The target is the LytR/CpsA/Psr regulator C-terminal domain-containing protein from Candidatus Magasanikbacteria.

Target sequence: MRQIVSVLFALALWDVSGCTHATGNVEQYAIVVDYSQSLSQMIDRSNCIVPWHRVTEQNFPLKGMKTREAAVVLFKVNEQASATELVEYLERHGLRPAKIEELLAVAENHPNVIEGAVTVSLGSVVQDGQNQASYPSLEWRGGSCILVIRPDKDWDAKSQFLAVVR

Starting nanobody, numbered sequentially like the target: QVQLQESGGGLVQPGGSLRLSCAASGSIDSYFFVGWYRQAPGKQREQVATIFNNGRINYADSVKGRFTISRDNAKNTVYLQMNSLKPEDTAVYYCNAERYTENDEPYDSWGQGTQVTVSS

The two are predicted to dock like this:
């Protein structure tokens, strides 16, 4: 049986703060997202490196024309959870899953909070040829931030999920 | 599919220098990064120095300013120049090359390792 270890939600449901896994505190990070940038520009500003594969403008068409501030939260799960389960959890708590734009903005604005972790944005989805959904993720390999696309089966105790405060 | 073979390890006194070499059996210029890791007894393997395919180089904080990584793609060889060696640099040093498949799955090649011992 798959076990989902949820952060206690009572306090998080009561205010606009997201929930933090197992801490009782909700830490929000302010980001500035210039949605007018190309995907390539956002990647360059993030200082993350992309393997030569599926992170393309075809897979992530960006159409924004504004710069905007947003508040984001990071949360962890103690056990493996599916993307569907996590998205439903976020929606029930007044959060939305971050998109690739916000993921890259966090890497740019707050690199220390993603260092050493796997940070996932569930708000941008790529389907592969087997119809398996995959999501942009930041990993730390070879001493650098690496932007990859991962299915939900690869997440573990180092994984954290980026959500935007509505 | 690339095979990696390290050489150049040995016993050296504190403050000394060694140069490690890693010969690859084939092309390494298509790999996402190449580099060096080390593992001391009873400890986890740790990153020492890496070169990415875009030319970016990363060093562990403990070796910055003392170690220099380089590569020669024509010779399919990666080097680690280690200067000002300290006893805490004692470890088995592994050459590593990593690429990603079309599905963003990492594929690692590792050498068998070469021992570096820093002792008076």
């Amino acid at each position: 049986m798959r076990q989902i270890v949820s952060v206690l939600f009572a306090l998080a449901l009561w205010d606009v703060s997201g929930c933090t896994h197992a801490t009782g505190n909700v830490e929000q990070y302010a980001i500035v997202v210039d949605y007018s940038q190309s995907l390539s520009q956002m990647i360059d500003r993030s200082n993350c490196i992309v393997p030569w594969h599926r992170v393309t403008e075809q897979n992530f068409p960006l159409k924004g024309m504004k710069t905007r501030e947003a508040a984001v939260v990071l949360f962890k799960v103690n056990e493996q959870a599916s993307a569907t389960e996590l998205v439903e959890y976020l929606e029930r708590h007044g959060l939305r899953p971050a998109k690739i734009e916000e993921l890259l903005a966090v890497a740019e604005n707050h690199p220390n909070v993603i260092e050493g972790a796997v940070t996932v944005s569930l708000g941008s989805v790529v389907q592969d040829g087997q119809n398996q959904a995959s999501y942009p993720s930041l990993e730390w390999r070879g001493g650098s931030c690496i932007l990859v696309i991962r299915p939900d089966k690869d997440w573990d105790a180092k994984s954290q999920f980026l959500a935007v405060v509505r | 599919q690339v095979q990696l073979q390290e050489s150049g390890g040995g016993l050296v006194q504190p403050g000394g220098s060694l140069r490690l070499s890693c010969a690859a059996s084939g092309s390494i210029d298509s790999y996402f990064f190449v580099g060096w890791y080390r593992q001391a007894p009873g400890k986890q393997r740790e990153q020492v120095a890496t070169i990415f395919n875009n030319g970016r180089i990363n060093y562990a904080d403990s070796v910055k300013g003392r170690f220099t990584i380089s590569r020669d793609n024509a010779k399919n060889t990666v080097y680690l120049q280690m200067n000002s060696l300290k006893p805490e640099d004692t470890a088995v040093y592994y050459c590593n090359a990593e690429r990603y498949t079309e599905n963003d799955e990492p594929y690692d090649s590792w050498g068998q390792g070469t021992q570096v011992t820093v002792s008076s």

Every structure and binding outcome here was computed, not measured.

## Variant 1: F52→L, Y100→H

The binder's F52, in CDR2, lay against target I49, G142, S144 and I146. Its Y100, in CDR3, touched target P51 and V148 and hydrogen-bonded to R141. With F52→L and Y100→H, the predicted outcome was a steep decline in binding. No reliable pose emerged. Both replacements are smaller and may have left hydrophobic surface uncovered.

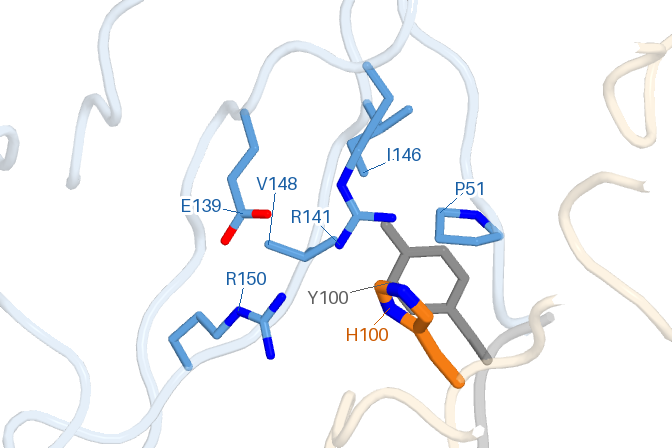
Y100→H near target P51, R141 and V148, with the old side chain gray, the new one orange and target residues blue. Each close-up shows one of several predicted models, with close polar atoms joined by dashes; some don't hold up in repeat predictions, and the text doesn't count them.

## Variant 2: N54→L, D104→F

Binder N54 in CDR2 grazed target I49, while D104 in CDR3 hydrogen-bonded to the backbone of target I149 and, through its own backbone, to R150. N54→L with D104→F weakened predicted binding, and the complex could not be placed with confidence. Phenylalanine has no side-chain hydrogen-bonding group, which may have mattered.

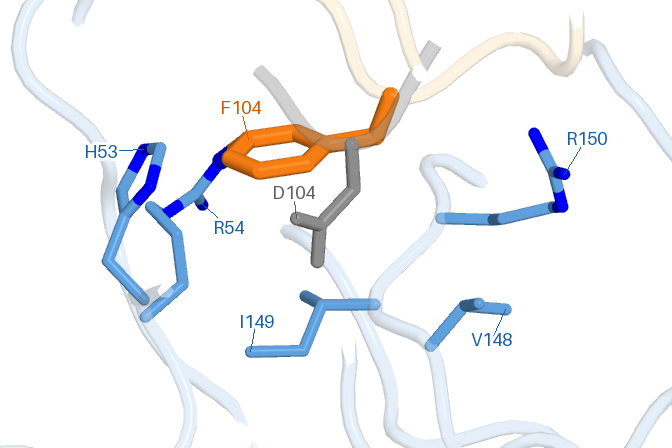
D104→F near target R54, I149 and R150.

## Variant 3: N54→L, R56→N, T101→S

Binder R56 in CDR2 rested on target I49 and hydrogen-bonded to the N47 backbone. N54 brushed target I49, and T101 in CDR3 had no lasting contact. With N54→L, R56→N and T101→S in place, the model bound much more weakly, without a dependable pose. Asparagine probably lacks arginine's reach, though that edit was not isolated.

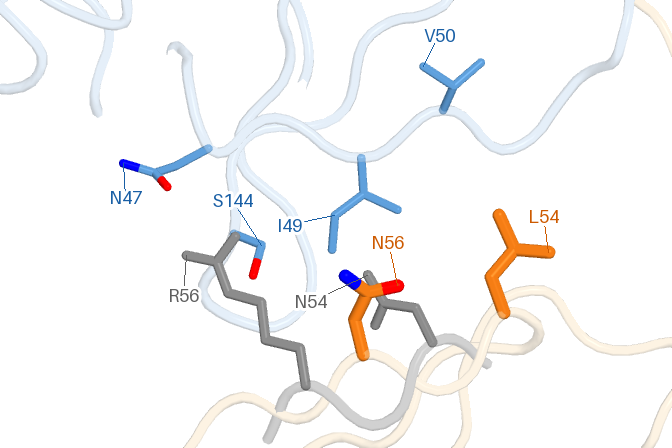
R56→N and N54→L near target N47, I49 and S144.

## Variant 4: F32→E, N54→S

Binder F32 in CDR1 covered target I49, V50, P51 and I146, with N54 at the edge of that patch. Introducing F32→E and N54→S sharply decreased predicted affinity and left the pose uncertain. Burying a carboxylate against these nonpolar side chains would be costly, making position 32 the likelier cause.

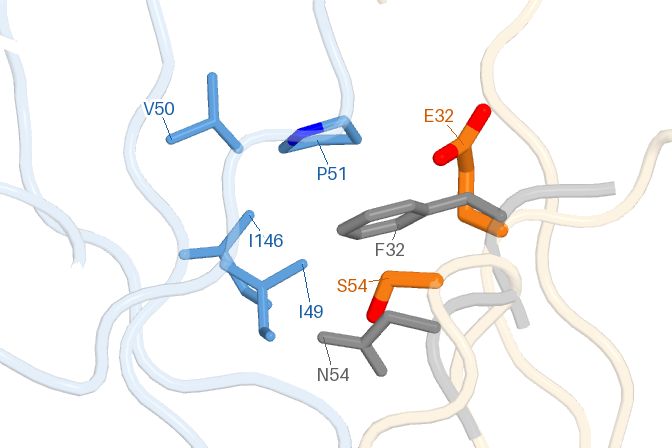
F32→E and N54→S near target I49, V50, P51 and I146.

## Variant 5: Y100→W, T101→V

Binder Y100 sat on target P51 and V148 and hydrogen-bonded to R141, while T101 had no steady partner. The computed verdict on Y100→W with T101→V was improved binding, and this became the parent. W100 gave up the hydrogen bond but packed against target P51, R141, V148 and R150. V101 stayed unengaged, so the broader indole, which suits both aliphatic side chains and arginines, is the likelier explanation.

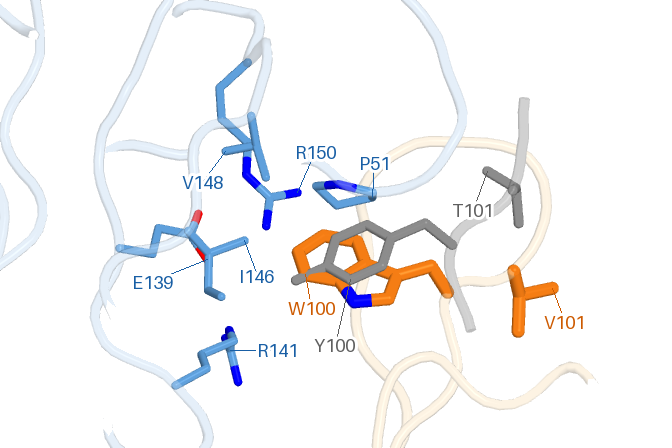
Y100→W and T101→V near target P51, R141, V148 and R150.

## Variant 6: F52→H, N58→V

In the parent, F52 contacted target I49, G142 and S144, and N58 in CDR2 lay on target G143, hydrogen-bonding to its backbone. The edits F52→H and N58→V brought a large decline in predicted binding, with no credible pose. Both substitutions at binder position 52 had now accompanied heavy losses, suggesting a need for a large, nonpolar ring.

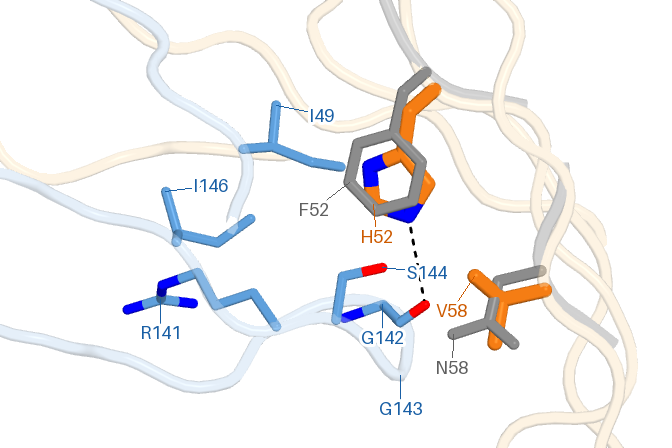
F52→H and N58→V near target I49, G142, G143 and S144.

## Variant 7: F32→V, D104→N

Binder F32 covered target I49, P51 and I146. D104 formed a salt bridge with target R54 and a backbone hydrogen bond to R150. F32→V with D104→N weakened modelled binding. V32 reached only target P51. N104 lost the salt bridge, although it kept the R150 bond, touched target W52 and hydrogen-bonded to the I149 backbone. Binder Q47 also left target G142, and W100 left R141. Valine was probably too short, and the lost charge may have contributed.

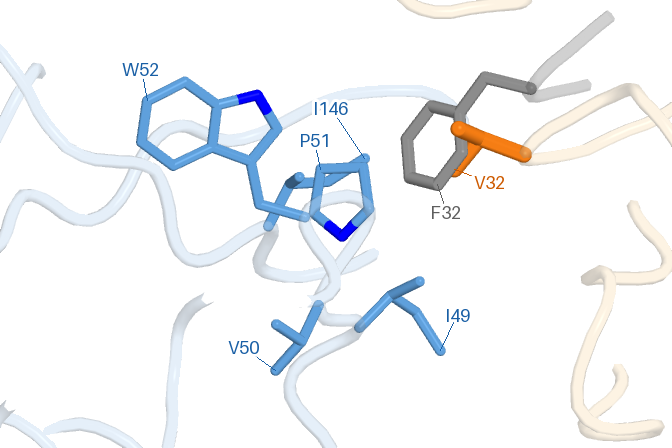
F32→V near target I49, P51 and I146.

## Variant 8: F33→Q, D104→E, P106→Y

Binder F33 in CDR1 touched target R141 and G142, P106 in CDR3 also leaned on R141, and D104 paired with target R54. With F33→Q, D104→E and P106→Y in place, the binder was expected to bind far worse, and no convincing pose was found. Disturbing the nonpolar packing around target R141 is a possible cause, as is loosening CDR3 by removing proline.

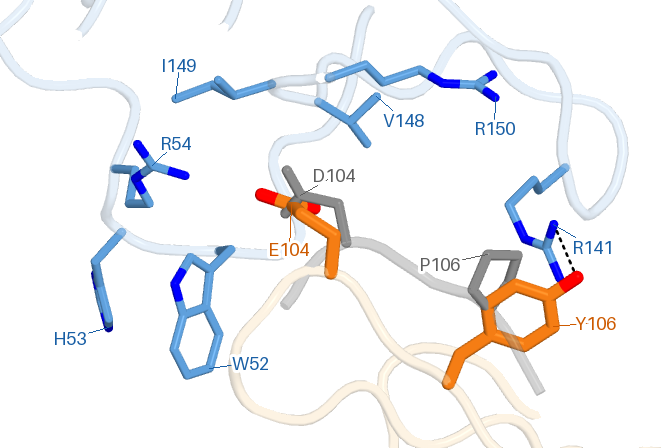
D104→E and P106→Y near target R54, R141 and R150.

## Variant 9: F32→R, N53→R, D104→E

Binder F32 sat on the target's I49 patch, N53 in CDR2 touched target W52, and D104 paired with target R54. Introducing F32→R, N53→R and D104→E greatly decreased computed affinity, again without a trustworthy pose. Charges of both signs at position 32 had now accompanied large losses, consistent with a nonpolar site.

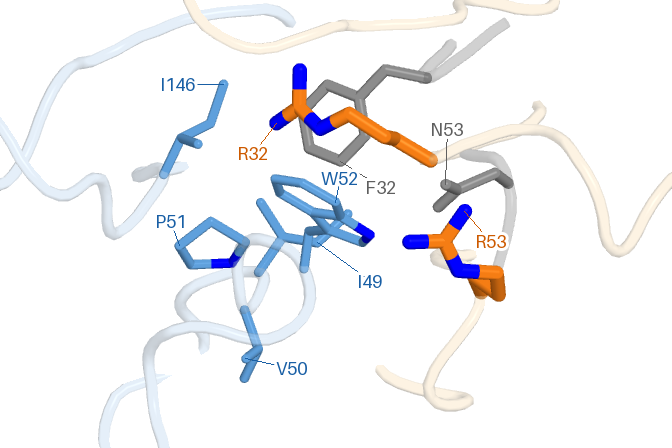
F32→R and N53→R near target I49, P51, W52 and I146.

## Variant 10: N54→I, E98→L

Binder N54 only skimmed target I49, whereas E98 in CDR3 made a salt bridge with target R141. The verdict on N54→I with E98→L was improved predicted binding, and both were carried forward. I54 packed against target I49, while L98 touched R141 lightly. Binder Y37 gained a hydrogen bond to the target G142 backbone, and W100 traded target P51 for W52 and E139. Better nonpolar packing may have outweighed the salt bridge. Leucine at 54 had appeared in weaker variants, but always with other edits, so hydrophobicity there cannot be credited alone.

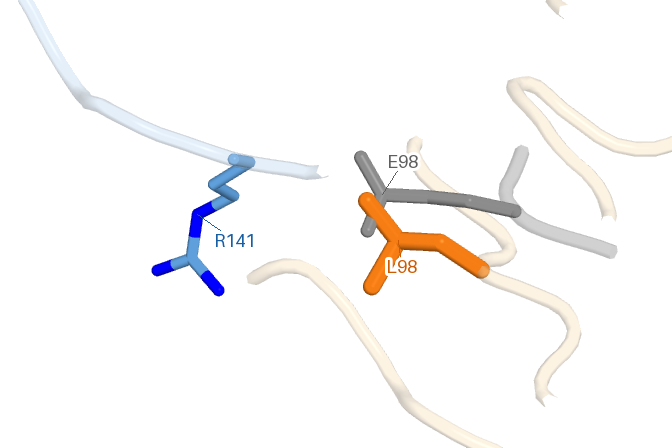
E98→L beside target R141.

## Variant 11: F32→L, F33→L, E102→Y

Binder F32 contacted target I49, P51 and I146, F33 contacted R141 and G142, and E102 in CDR3 lay against target W52 and R54. The edits were F32→L, F33→L and E102→Y. The predicted outcome was an improvement, giving a new parent.

L32 touched its patch only lightly, and L33 retained target R141. Y102 kept both target partners and added a hydrogen bond to R54. Binder R56 and N58 gained hydrogen bonds to target S144, and framework Q47 exchanged packing on target G143 for a bond to its backbone. The Y37 bond and W100's packing on target R141 disappeared. The smaller leucines may have let CDR2 settle against the target's G142–S144 turn.

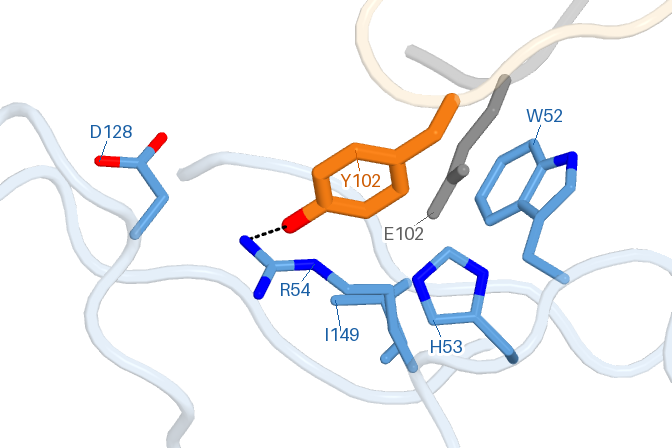
E102→Y near target W52 and R54.

## Variant 12: N53→I, N103→P, D104→E

In this parent, N53 and D104 had no persistent contact, and N103 in CDR3 grazed target D128. N53→I, N103→P and D104→E together weakened predicted binding. None of the new residues engaged the target. Binder W100 lost a backbone hydrogen bond to target W52, and Y102 stopped packing on R54, suggesting that CDR3 had shifted.

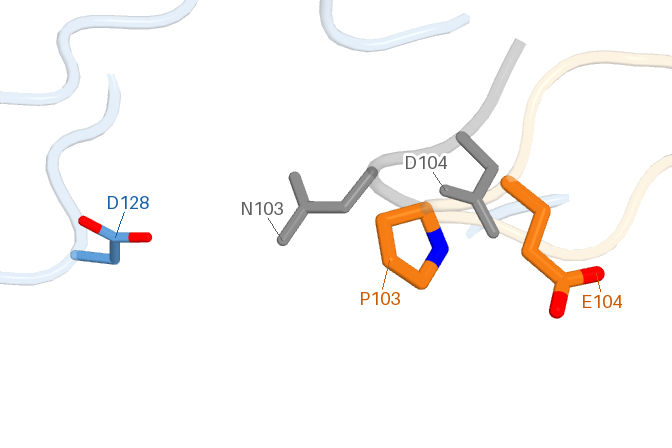
N103→P and D104→E near target D128.

## Variant 13: N53→I, D104→E

Neither N53 nor D104 of the binder held a steady contact. With N53→I and D104→E in place, the binder was predicted to bind worse. The replacements made no lasting contacts either, so the interface does not explain the decline.

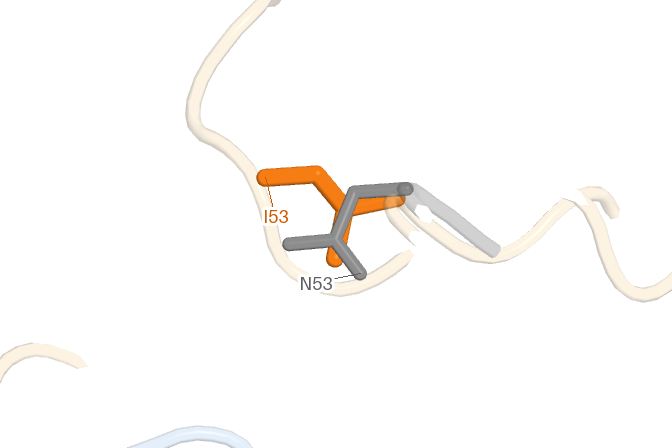
N53→I, with no target residue close enough to draw.

## Variant 14: N103→P, Y107→L

Binder N103 brushed target D128, and Y107 in CDR3 had no regular target partner. Introducing N103→P and Y107→L decreased modelled affinity. Neither new residue made steady contact. As in variant 12, W100 lost its backbone bond to target W52 and Y102 its packing on R54, hinting that proline constrained the loop unfavorably.

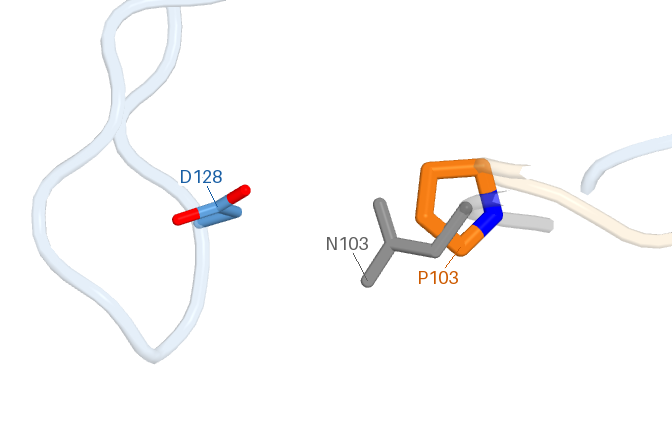
N103→P near target D128.

## Variant 15: N58→V, Y102→G

Binder N58 lay on target G143 and hydrogen-bonded to S144 and the G142 and G143 backbones. Y102 engaged target W52 and R54. The computed verdict on N58→V with Y102→G was essentially unchanged binding, and the parent was kept.

V58 retained only the packing, and G102 hardly reached its partners. Binder Q47 lost its bond to target G143, and R56 its bonds to S144 and the N47 backbone. New contacts may have compensated: binder L32 with target W52, Y37 with the G142 backbone, and Q47 packing on G143. Tolerance of V58 here points toward F52→H in variant 6, although the parents differed.

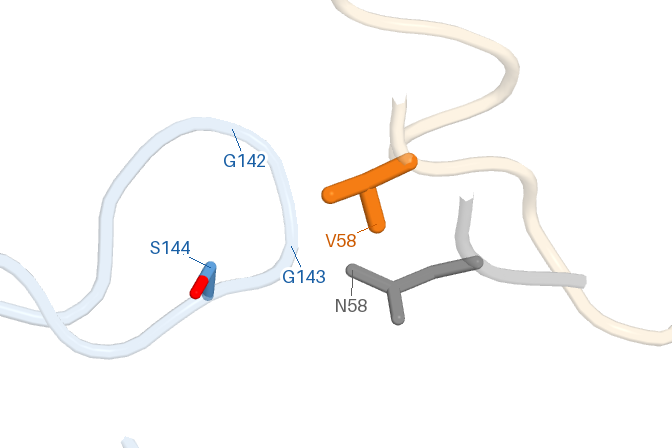
N58→V near target G142, G143 and S144.

## Variant 16: L32→S, R56→W, E105→A

Binder L32 lightly touched the target's I49 patch. R56 lay on target I49 and hydrogen-bonded to N47 and S144, and E105 in CDR3 formed a salt bridge with target R150. For L32→S, R56→W and E105→A, the predicted outcome was a severe decline, with no reliable pose. Nonpolar cover, hydrogen bonds and a charge pair were plausibly all lost, and their shares cannot be separated.

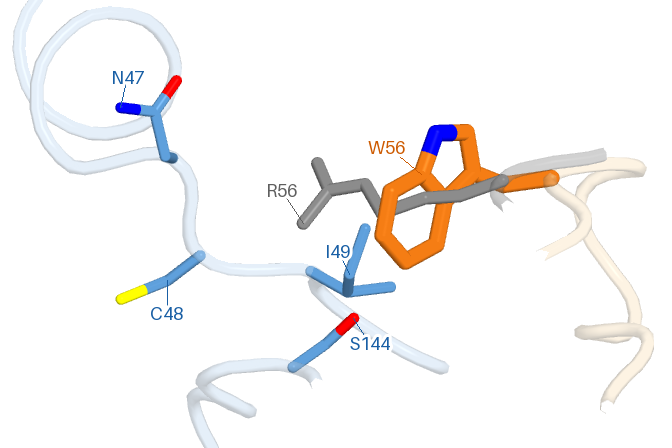
R56→W near target N47, I49 and S144.

## Variant 17: N53→I, N103→P

Binder N53 had no stable partner, and N103 just reached target D128. N53→I with N103→P weakened predicted binding. Neither replacement contacted the target steadily. The losses at binder W100 and Y102 did not recur, so that shift cannot explain every decline with P103, and the cause remains unclear.

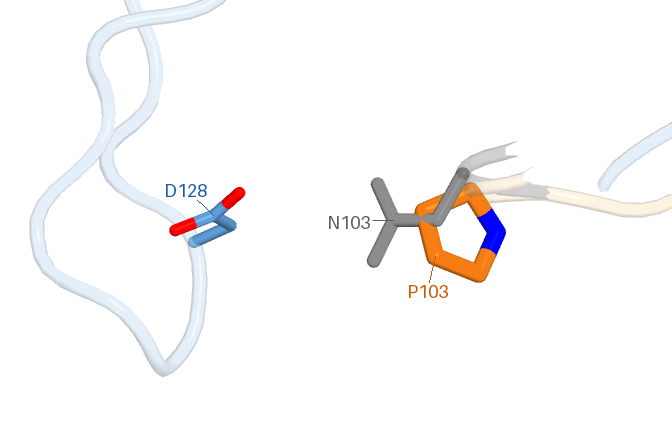
N103→P near target D128.

## The resulting design

Variant 11 was the best overall, carrying F32→L, F33→L, N54→I, E98→L, Y100→W, T101→V and E102→Y. It was predicted to bind far better than the starting nanobody, with moderate confidence in the interface.

Final sequence: QVQLQESGGGLVQPGGSLRLSCAASGSIDSYLLVGWYRQAPGKQREQVATIFNIGRINYADSVKGRFTISRDNAKNTVYLQMNSLKPEDTAVYYCNALRWVYNDEPYDSWGQGTQVTVSS

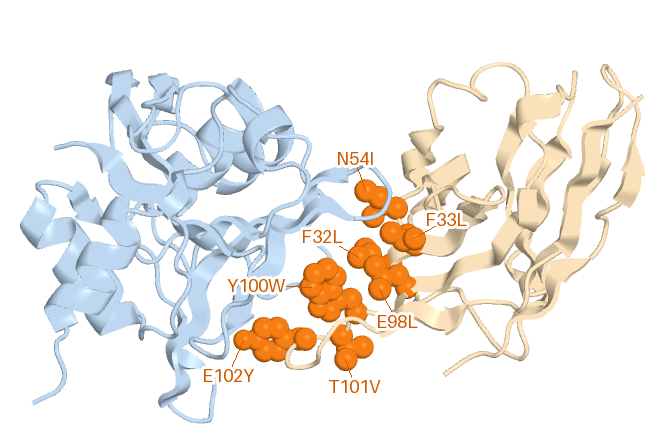
The final complex, with the target pale blue, the binder pale orange and side chains that differ from the start as orange spheres.

## What the predictions favor

The predictions favor nonpolar cover for target I49 and I146, from binder F52, with I54 on I49 and leucine or phenylalanine at 32. Binder W100 supplies a broad ring across target W52, E139, I146 and V148. Target R141 is flanked by binder L33, L98 and P106 and pairs with D108, while target R150 pairs with binder E105.

Around target N47 and the G142–S144 turn, the models favor hydrogen-bonding side chains at binder Q47, T50, R56 and N58, although N58 and Y102 could be replaced together at no clear cost.

Since edits always came in groups, the cautions are inferences. The predictions argue against charged or small residues at binder 32, replacing F52 or R56, and disturbing F33's nonpolar character together with P106. They also disfavor I53, P103 and E104, a reminder that positions with little target contact are not necessarily free to change.